Mutating a minibinder against an EthD domain-containing protein

The binder covers a surface made of a helical stretch of the target, the loop that follows it and parts of neighboring strands. This surface mixes hydrophobic side chains with charged ones. The target is an EthD domain-containing protein from leotiomyceta, and the binder is a helical chain of 65 residues. All structures and binding effects here are computed, not measured.

Target sequence: MVYNSTVLYPNDEGATFDLKYYVDVHMPIVMKYWSKHGLRGYQLINYDTSFDGSKRYNLGAILTWDSKESIKNAVADEASKNVFQDVPNFTNRRAHFLVGDFVANESHQ

Starting binder: MKLTKKQKELVEILKEVVKFQDNKKKAIVAVKNPAFEFIVEGYTDKDIKDVAEYLKENYEEIKRQ

Modelled complex:
Amino acid sequence: MVYNSTVLYPNDEGATFDLKYYVDVHMPIVMKYWSKHGLRGYQLINYDTSFDGSKRYNLGAILTWDSKESIKNAVADEASKNVFQDVPNFTNRRAHFLVGDFVANESHQ
Amino acid sequence: MKLTKKQKELVEILKEVVKFQDNKKKAIVAVKNPAFEFIVEGYTDKDIKDVAEYLKENYEEIKRQ
Repeated sequence: MVYNSTVLYPNDEGATFDLKYYVDVHMPIVMKYWSKHGLRGYQLINYDTSFDGSKRYNLGAILTWDSKESIKNAVADEASKNVFQDVPNFTNRRAHFLVGDFVANESHQ
Repeated sequence: MKLTKKQKELVEILKEVVKFQDNKKKAIVAVKNPAFEFIVEGYTDKDIKDVAEYLKENYEEIKRQ
């Protein structure tokens, strides 16, 4: 069963985020180390202001994994330090990490 | 092991990584990897090492929570 991780980068005062680096450098590093563990792909969202007038997050990364076991194996590989050690190159904030099952999917044409 | 207040805060976060993993060996690697992200919040390499050792020493208790 495919499994999600969602990575949200805070937009609190003083937060910085280098989108070009993230897209062009960081995500290739992620795919280099995690595709072998079953990371299928990702979608990156550059958020607008929320409907309550706040902007709590500036970017979200939606990751799809082959299974929950896939992400467990990926984060437990010592080589994954290469993914996390890259974080200071694009942001000065710790991400909020969410994990979970996809419980529904529906689309209409 | 005696931890600082800052280190205790990191323990509370990384406990969830321990609970997520299948076994002790995987859990210890899995806490160290994402802990490197915490350098942006002023944690040092020593903080990460000490917290990882604490989580290793207390793995069974944490897993039972």

Each variant is made from the current lead, the best design so far, and compared with it. Mutations are always in the binder, and the partners a binder residue touches are always in the target.

1. Problem: V29K, A30Y and F38E alter the binder's second helix, where Val29 touches the target's Ala76 and Glu78, Ala30 touches Val75 and Ala76, and Phe38 meets Arg94. Would the complex be more or less stable? Solution: Much less stable, by prediction. No reliable pose emerges. Tyrosine may be too large for alanine's place, but the mutations cannot be judged separately.

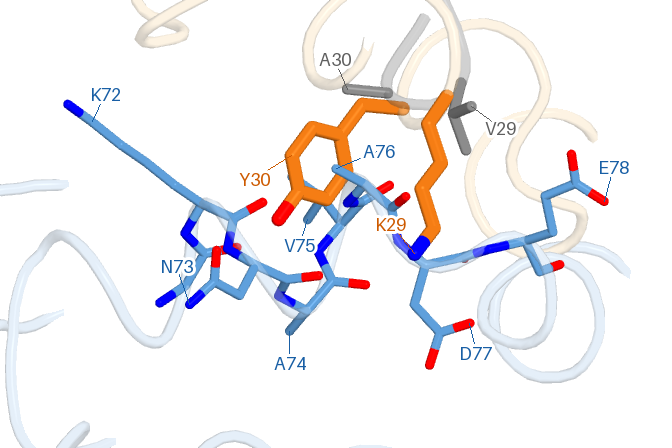
A30Y and V29K, overlaid on the earlier pose near Val75, Ala76 and Glu78, with old side chains gray, new ones orange and target residues blue. These views use one predicted model apiece and draw its polar contacts as dashes; some don't hold up in repeat predictions, and the text doesn't count them.

2. Problem: Would you expect Q21F, V29I and F36Y to help the binder engage the target? Gln21, in a loop, hydrogen-bonds to the Lys72 backbone; Val29 touches Ala76 and Glu78; Phe36 lies against Lys81, Phe84 and Gln85. Solution: No, they are predicted to hinder engagement severely. All three add bulk, but without a dependable pose the cause stays unclear.

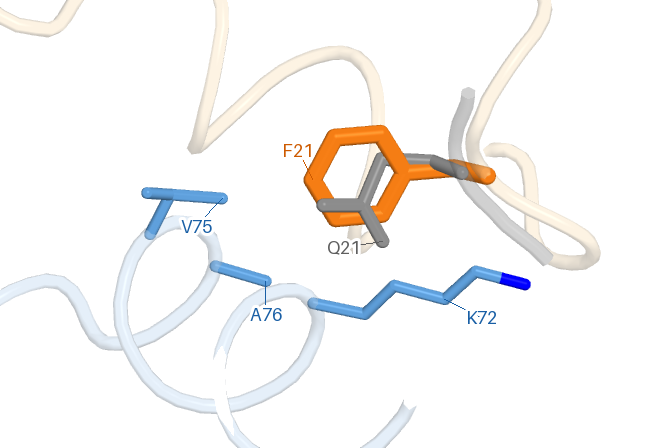
Q21F overlaid on the earlier pose, beside target Lys72, Val75 and Ala76.

3. Problem: How would A30S and F38W change engagement? Ala30 faces Val75 and Ala76, and Phe38 rests on Arg94. Solution: Predicted engagement weakens greatly, and the binder's placement becomes uncertain. A hydroxyl may suit the nonpolar patch poorly, or tryptophan may crowd the arginine.

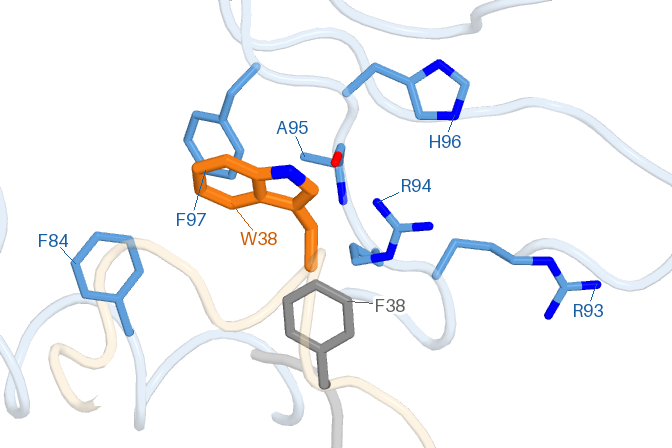
F38W overlaid on the earlier pose, near target Phe84, Arg94 and Phe97.

4. Problem: Does the F20L, V29L, E37P variant weaken or strengthen association? Phe20, in the first helix, nestles among Tyr3, Lys68, Ile71, Lys72 and Val99. Val29 touches Ala76 and Glu78, while Glu37 touches Val87 and Arg94 and hydrogen-bonds to the Ala95 backbone. Solution: It sharply weakens modelled association, leaving no trustworthy pose. Leucine may underfill the ring's pocket, and proline may disrupt the helix.

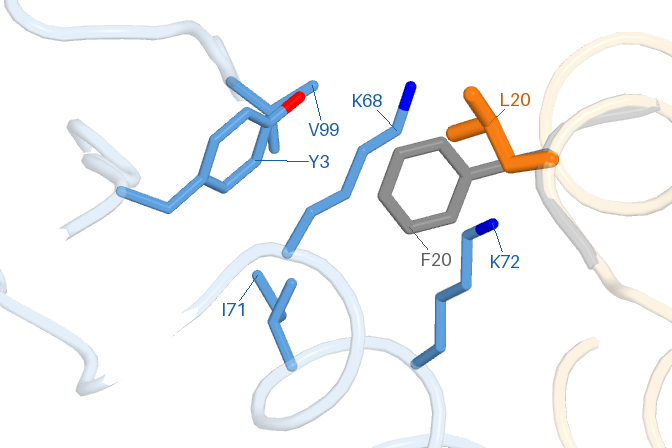
F20L overlaid on the earlier pose, among target Tyr3, Lys68, Ile71, Lys72 and Val99.

5. Problem: With F36E, F38A and V40A, would the complex be more or less stable? Phe36 covers Lys81, Phe84 and Gln85, Phe38 meets Arg94, and Val40 touches Pro88, Asn92, Arg93 and Arg94. Solution: Less stable, in the prediction. Glu36 loses Lys81, Ala38 has no lasting partner, and Ala40 keeps only Pro88 and Asn92. The lost packing probably outweighs new contacts from the binder's Glu41 to Arg93 and the Arg94 backbone.

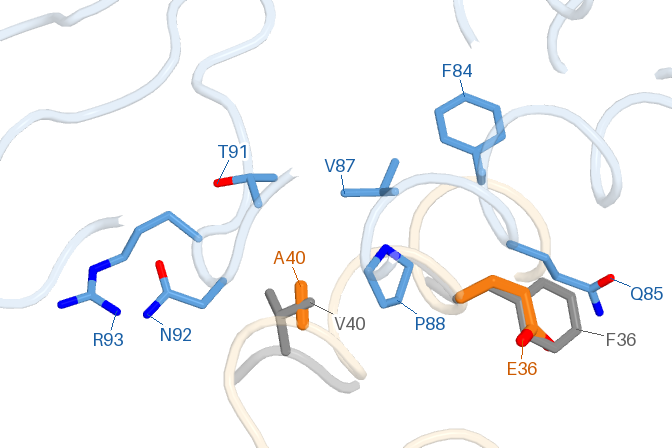
V40A and F36E with target Phe84, Gln85, Pro88 and Asn92.

6. Problem: Should N33I and E37V help engagement? Asn33 hydrogen-bonds to the backbones of Val75, Asp77 and Lys81; Glu37 bonds to that of Ala95 and touches Val87 and Arg94. Solution: No, the computation has them hindering it badly, with no credible pose. Neither new side chain can form hydrogen bonds, which is a likely reason.

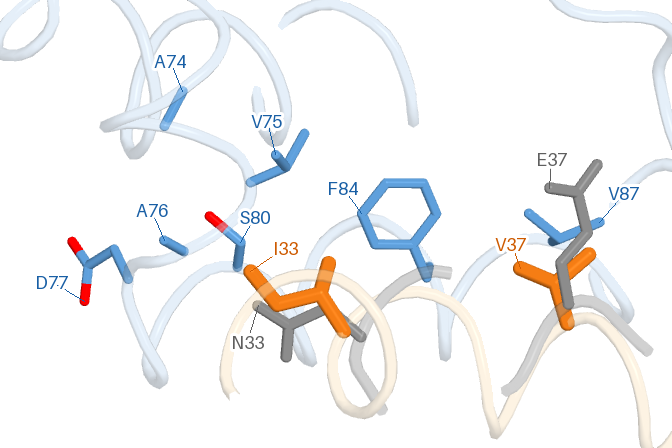
N33I and E37V overlaid on the earlier pose, near target Val75, Asp77, Phe84 and Val87.

7. Problem: How would V29I and P34M change engagement? Val29 touches Ala76 and Glu78, and Pro34 touches Phe84. Solution: They greatly strengthen predicted engagement, and this variant becomes the current lead. Ile29 keeps the same partners, while Met34 reaches Phe97 as well as Phe84. The binder's Asn33 gains packing with Lys81, and Ala30 loses Ala76. Methionine plausibly fills space between the aromatic rings, and removing proline may steady the helix, though neither mutation is tested alone.

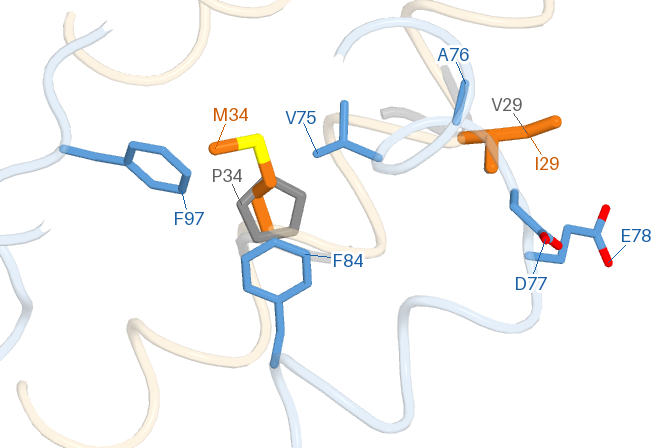
V29I and P34M with target Ala76, Glu78, Phe84 and Phe97.

8. Problem: Does the I13M, E41F variant weaken or strengthen association? Ile13 only grazes Arg94, whereas Glu41 forms a salt bridge with it. Solution: It weakens predicted association. Met13 gains packing and a backbone hydrogen bond with Arg94, and Phe41 spreads over Asn92, Arg93 and Arg94. However, the salt bridge goes, as do the Glu37 bond to Ala95 and a salt bridge from the binder's Lys26 to Glu69. Extra packing apparently cannot replace these polar links.

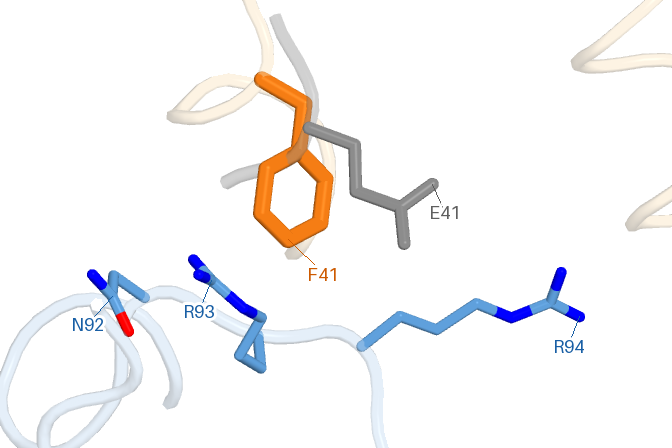
E41F beside target Asn92, Arg93 and Arg94.

9. Problem: If F20Y and F38L went in, would the complex be more or less stable? Phe20 occupies the pocket around Tyr3, Ile71 and Val99, and Phe38 rests on Arg94. Solution: Far less stable, as modelled, with no well-defined pose. The pocket may resist a hydroxyl, although leucine at 38 could also contribute.

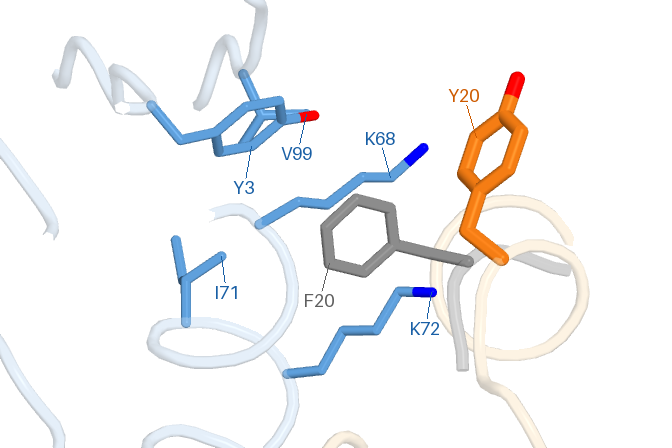
F20Y overlaid on the earlier pose, among target Tyr3, Ile71, Lys72 and Val99.

10. Problem: Would you expect F20Y, D22P and N33H to help engagement? Phe20 fills its pocket, Asp22 forms a salt bridge with Lys72 close to the like-charged Glu69, and Asn33 bonds to the Val75, Asp77 and Lys81 backbones. Solution: No, a large loss is predicted. Tyr20 merely brushes Lys72, Pro22 has no stable contact, and His33 touches Glu78 but drops the Asp77 bond. The binder's Lys26 also loses Glu69 and Asn73, suggesting that this end of the interface loosens.

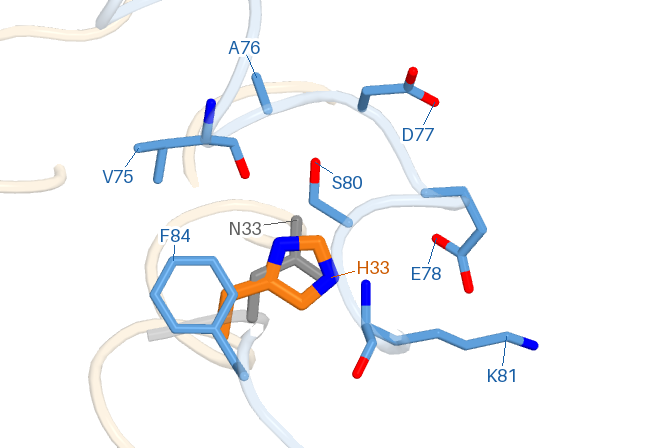
N33H with target Val75, Asp77, Glu78 and Lys81.

11. Problem: How would I13V, F20L and D22E change engagement? Ile13 grazes Arg94, Phe20 sits in the Tyr3 pocket, and Asp22 pairs with Lys72. Solution: Computed engagement weakens greatly. Val13 still grazes Arg94, but Leu20 makes only a backbone hydrogen bond to Lys72. Glu22 loses the salt bridge while staying near Glu69, and the binder's Gln21 releases Lys72. These conservative substitutions seem to miss the required shape and reach.

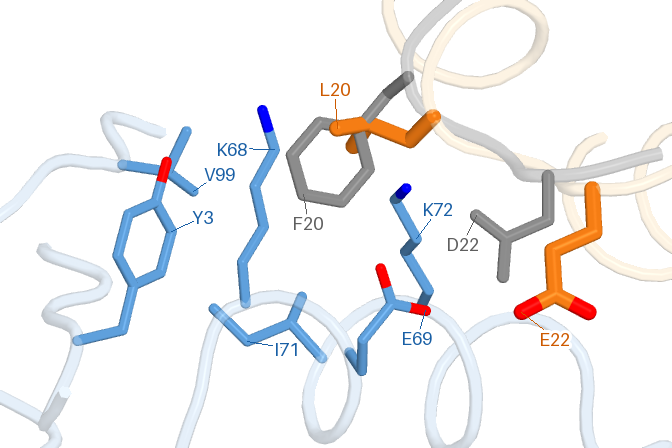
F20L and D22E with target Tyr3, Glu69, Ile71 and Lys72.

12. Problem: Does the Q21N, F36E, V40F variant weaken or strengthen association? Gln21 bonds to the Lys72 backbone, Phe36 covers Lys81, Phe84 and Gln85, and Val40 touches Pro88 and Asn92 through Arg94. Solution: It weakens association in the model. The shorter Asn21 loses the bond, Glu36 loses Lys81, and the binder's Phe20 leaves Tyr3. Phe40 adds Val87, apparently too little to compensate.

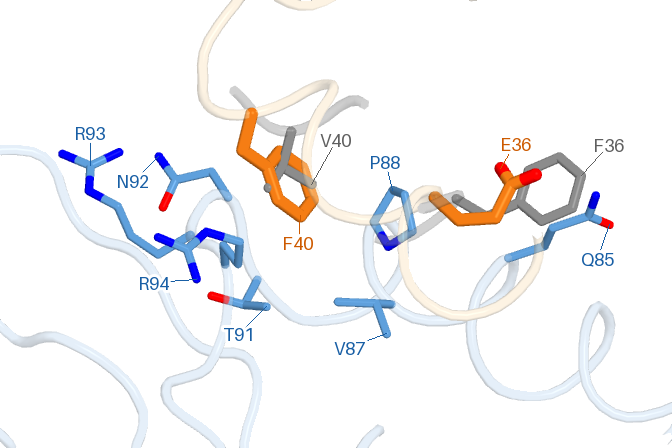
V40F and F36E with target Gln85, Val87, Pro88 and Arg94.

13. Problem: Would N33I and M34W make the complex more or less stable? Asn33 bonds to the target's backbone, and Met34 touches Phe84 and Phe97. Solution: Much less stable, by prediction. Trp34 keeps both rings and adds Val75, while Ile33 touches Glu78, Ser80 and Phe84 without any hydrogen bond. Losing those bonds is the likelier cause, consistent with variant 6, though tryptophan's bulk may matter too.

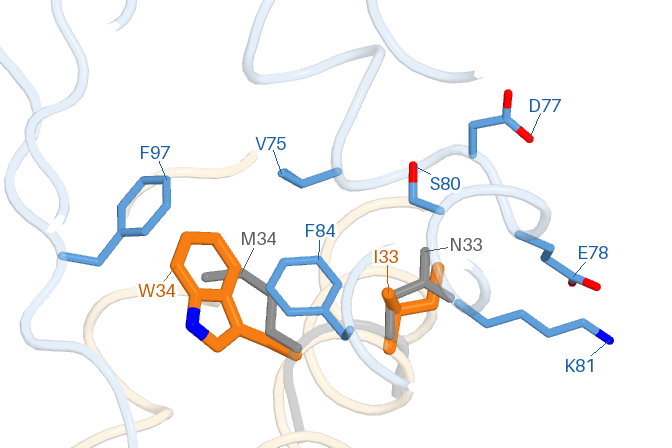
N33I and M34W with target Val75, Asp77, Lys81, Phe84 and Phe97.

14. Problem: Should K26L, A30V and F36L help engagement? Lys26 forms a salt bridge with Glu69, hydrogen-bonds to Asn73 and touches Ala76. Ala30 meets Val75, and Phe36 covers Lys81, Phe84 and Gln85. Solution: No, they are expected to hinder it severely. Leu36 keeps its partners and Val30 adds Ala76, but Leu26 retains only Ala76. The binder's Phe20 also loses Tyr3. The missing lysine links offer the clearest explanation.

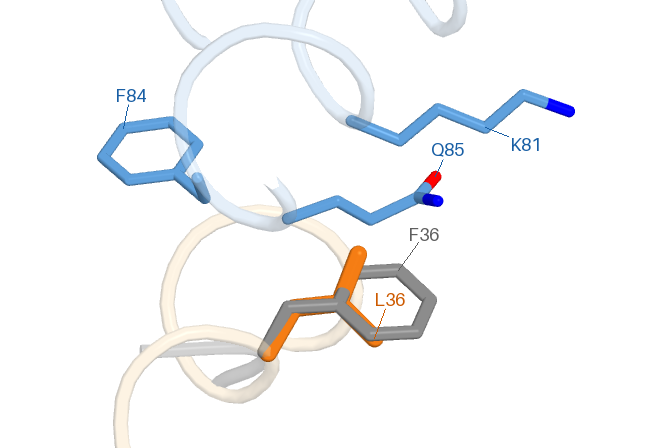
F36L with target Lys81, Phe84 and Gln85.

15. Problem: How would D22P, F36S and V40A change engagement? Asp22 pairs with Lys72, Phe36 spans Lys81, Phe84 and Gln85, and Val40 touches Pro88 and Asn92 through Arg94. Solution: Predicted engagement falls steeply. Pro22 hardly reaches Lys72, Ser36 holds only Gln85, now with a hydrogen bond to its backbone, and Ala40 loses both arginines. Despite gains near Arg94 by the binder's Ile13 and Glu41, too much packing and charge pairing seems to be gone.

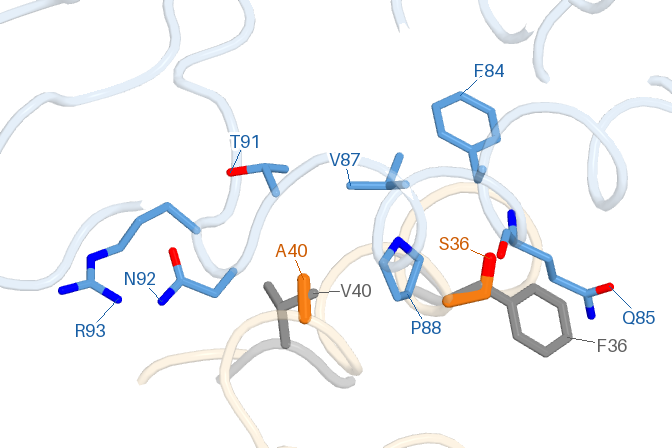
V40A and F36S with target Phe84, Gln85, Pro88 and Asn92.

16. Problem: Does the Q21M, E37Q, F38E variant weaken or strengthen association? Gln21 bonds to the Lys72 backbone, Glu37 touches Val87 and Arg94 and bonds to the Ala95 backbone, and Phe38 rests on Arg94. Solution: It strengthens predicted association and becomes the current lead. Met21 lies against Lys72 and Val75, the binder's Phe20 gains a backbone hydrogen bond to Lys72, and Gln37 keeps only Val87. Glu38 takes over the Arg94 salt bridge from Glu41. Better packing and a better-placed charge may both contribute. F38E also appears in variant 1, so its companions evidently matter.

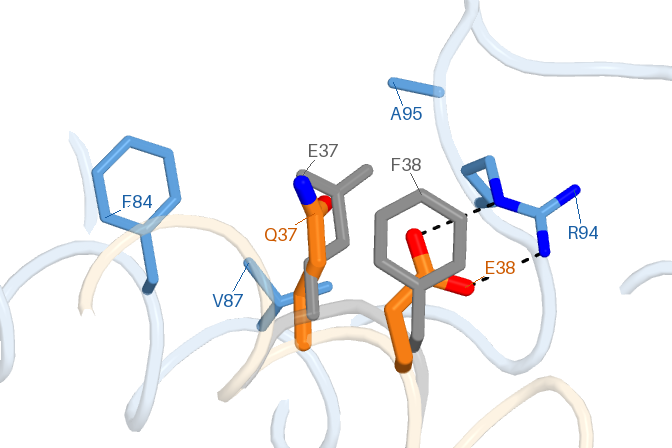
E37Q and F38E with target Val87, Arg94 and Ala95.

17. Problem: With F20Y and E38K, would the complex be more or less stable? Phe20 fills the pocket that includes Ile71, and Glu38 pairs with Arg94. Solution: Far less stable, as computed. Tyr20 hydrogen-bonds to Tyr3 but loses Ile71. Lys38 puts a positive charge beside Arg94, although the binder's Glu41 regains its salt bridge. Repulsion and a poorer pocket fit are both plausible causes.

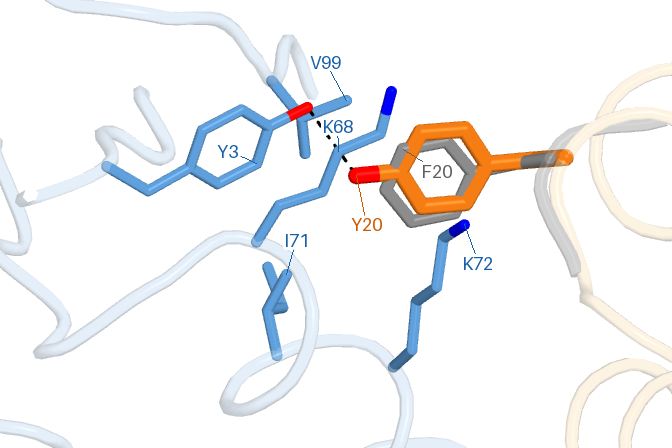
F20Y with target Tyr3, Lys68, Ile71, Lys72 and Val99.

18. Problem: Would you expect E38F and V40L to help engagement? Glu38 pairs with Arg94, and Val40 touches Pro88, Asn92 and Arg93. Solution: No, they are predicted to hinder it. Leu40 keeps the same partners, and Phe38 touches Arg94 without a salt bridge. The binder's Glu41 resumes that pairing but loses its bond to the Arg94 backbone, while Gln37 gains Arg94 and Ala95. This hints that Glu38 serves better here, though leucine may share the cost.

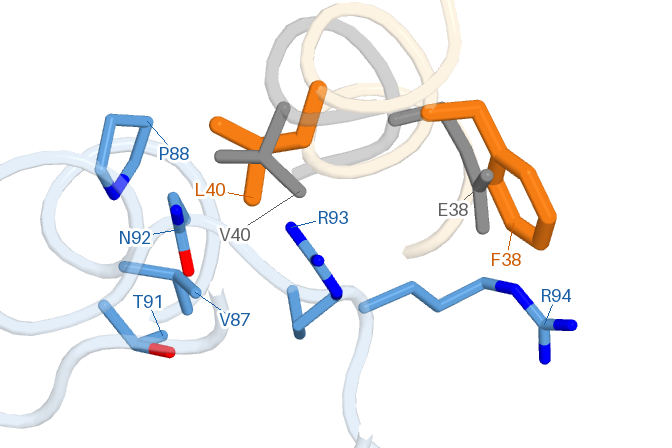
V40L and E38F with target Pro88, Asn92, Arg93 and Arg94.

19. Problem: How would I29L and V40H change engagement? Ile29 touches Ala76 and Glu78, and Val40 touches Pro88, Asn92 and Arg93. Solution: They weaken modelled engagement. Leu29 loses Glu78, His40 loses Arg93, and the binder's Ile39 leaves Pro88, though Gln37 gains Phe84. Side chains branched close to the backbone may fit these sites better.

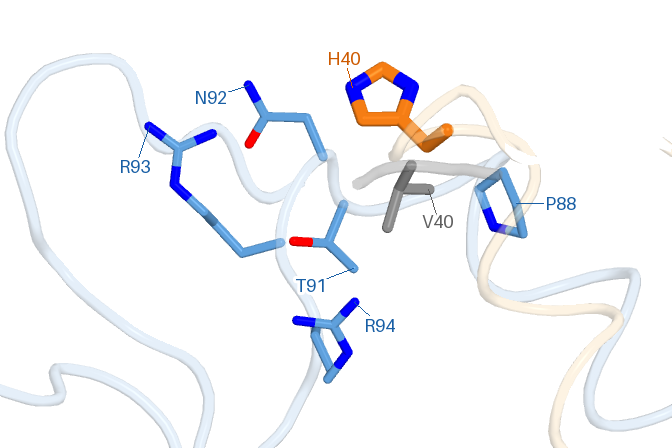
V40H with target Pro88, Asn92 and Arg93.

The best design overall is variant 16, which carries Q21M, V29I, P34M, E37Q and F38E. It has a confidently modelled interface and is predicted to bind far better than the start.

Final binder: MKLTKKQKELVEILKEVVKFMDNKKKAIIAVKNMAFQEIVEGYTDKDIKDVAEYLKENYEEIKRQ

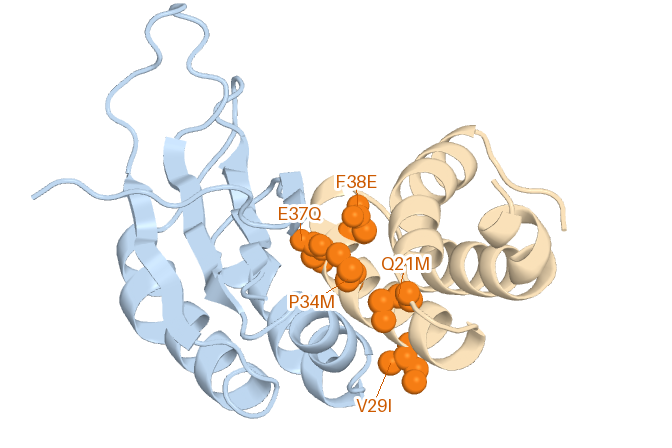
The whole final complex, with the target pale blue, the binder pale orange and side chains that differ from the start as orange spheres.

Because mutations come in groups, the preferences of this target remain inferences. At one end, the predictions favor binder Phe20 in the pocket around target Tyr3, Ile71 and Val99, with Asp22 paired to Lys72 and Lys26 linked to Glu69 and Asn73. In the middle, they favor a small Ala30 against Val75 and the amide of Asn33 bonded to the target's backbone. Hydrophobic side chains surround these: Met21 by Val75, Ile29 by Ala76, Met34 against Phe84 and Phe97, and Phe36 over Lys81, Phe84 and Gln85. At the other end, they favor Gln37 by Val87, a compact Val40 by Pro88, and the acidic Glu38 and Glu41 around Arg94.

The predictions disfavor variants that put tyrosine or leucine at binder position 20, replace Asn33, strip the ring from 36, resize Val40, remove the charge at 22 or 26, or bring a positive charge next to the target's Arg94.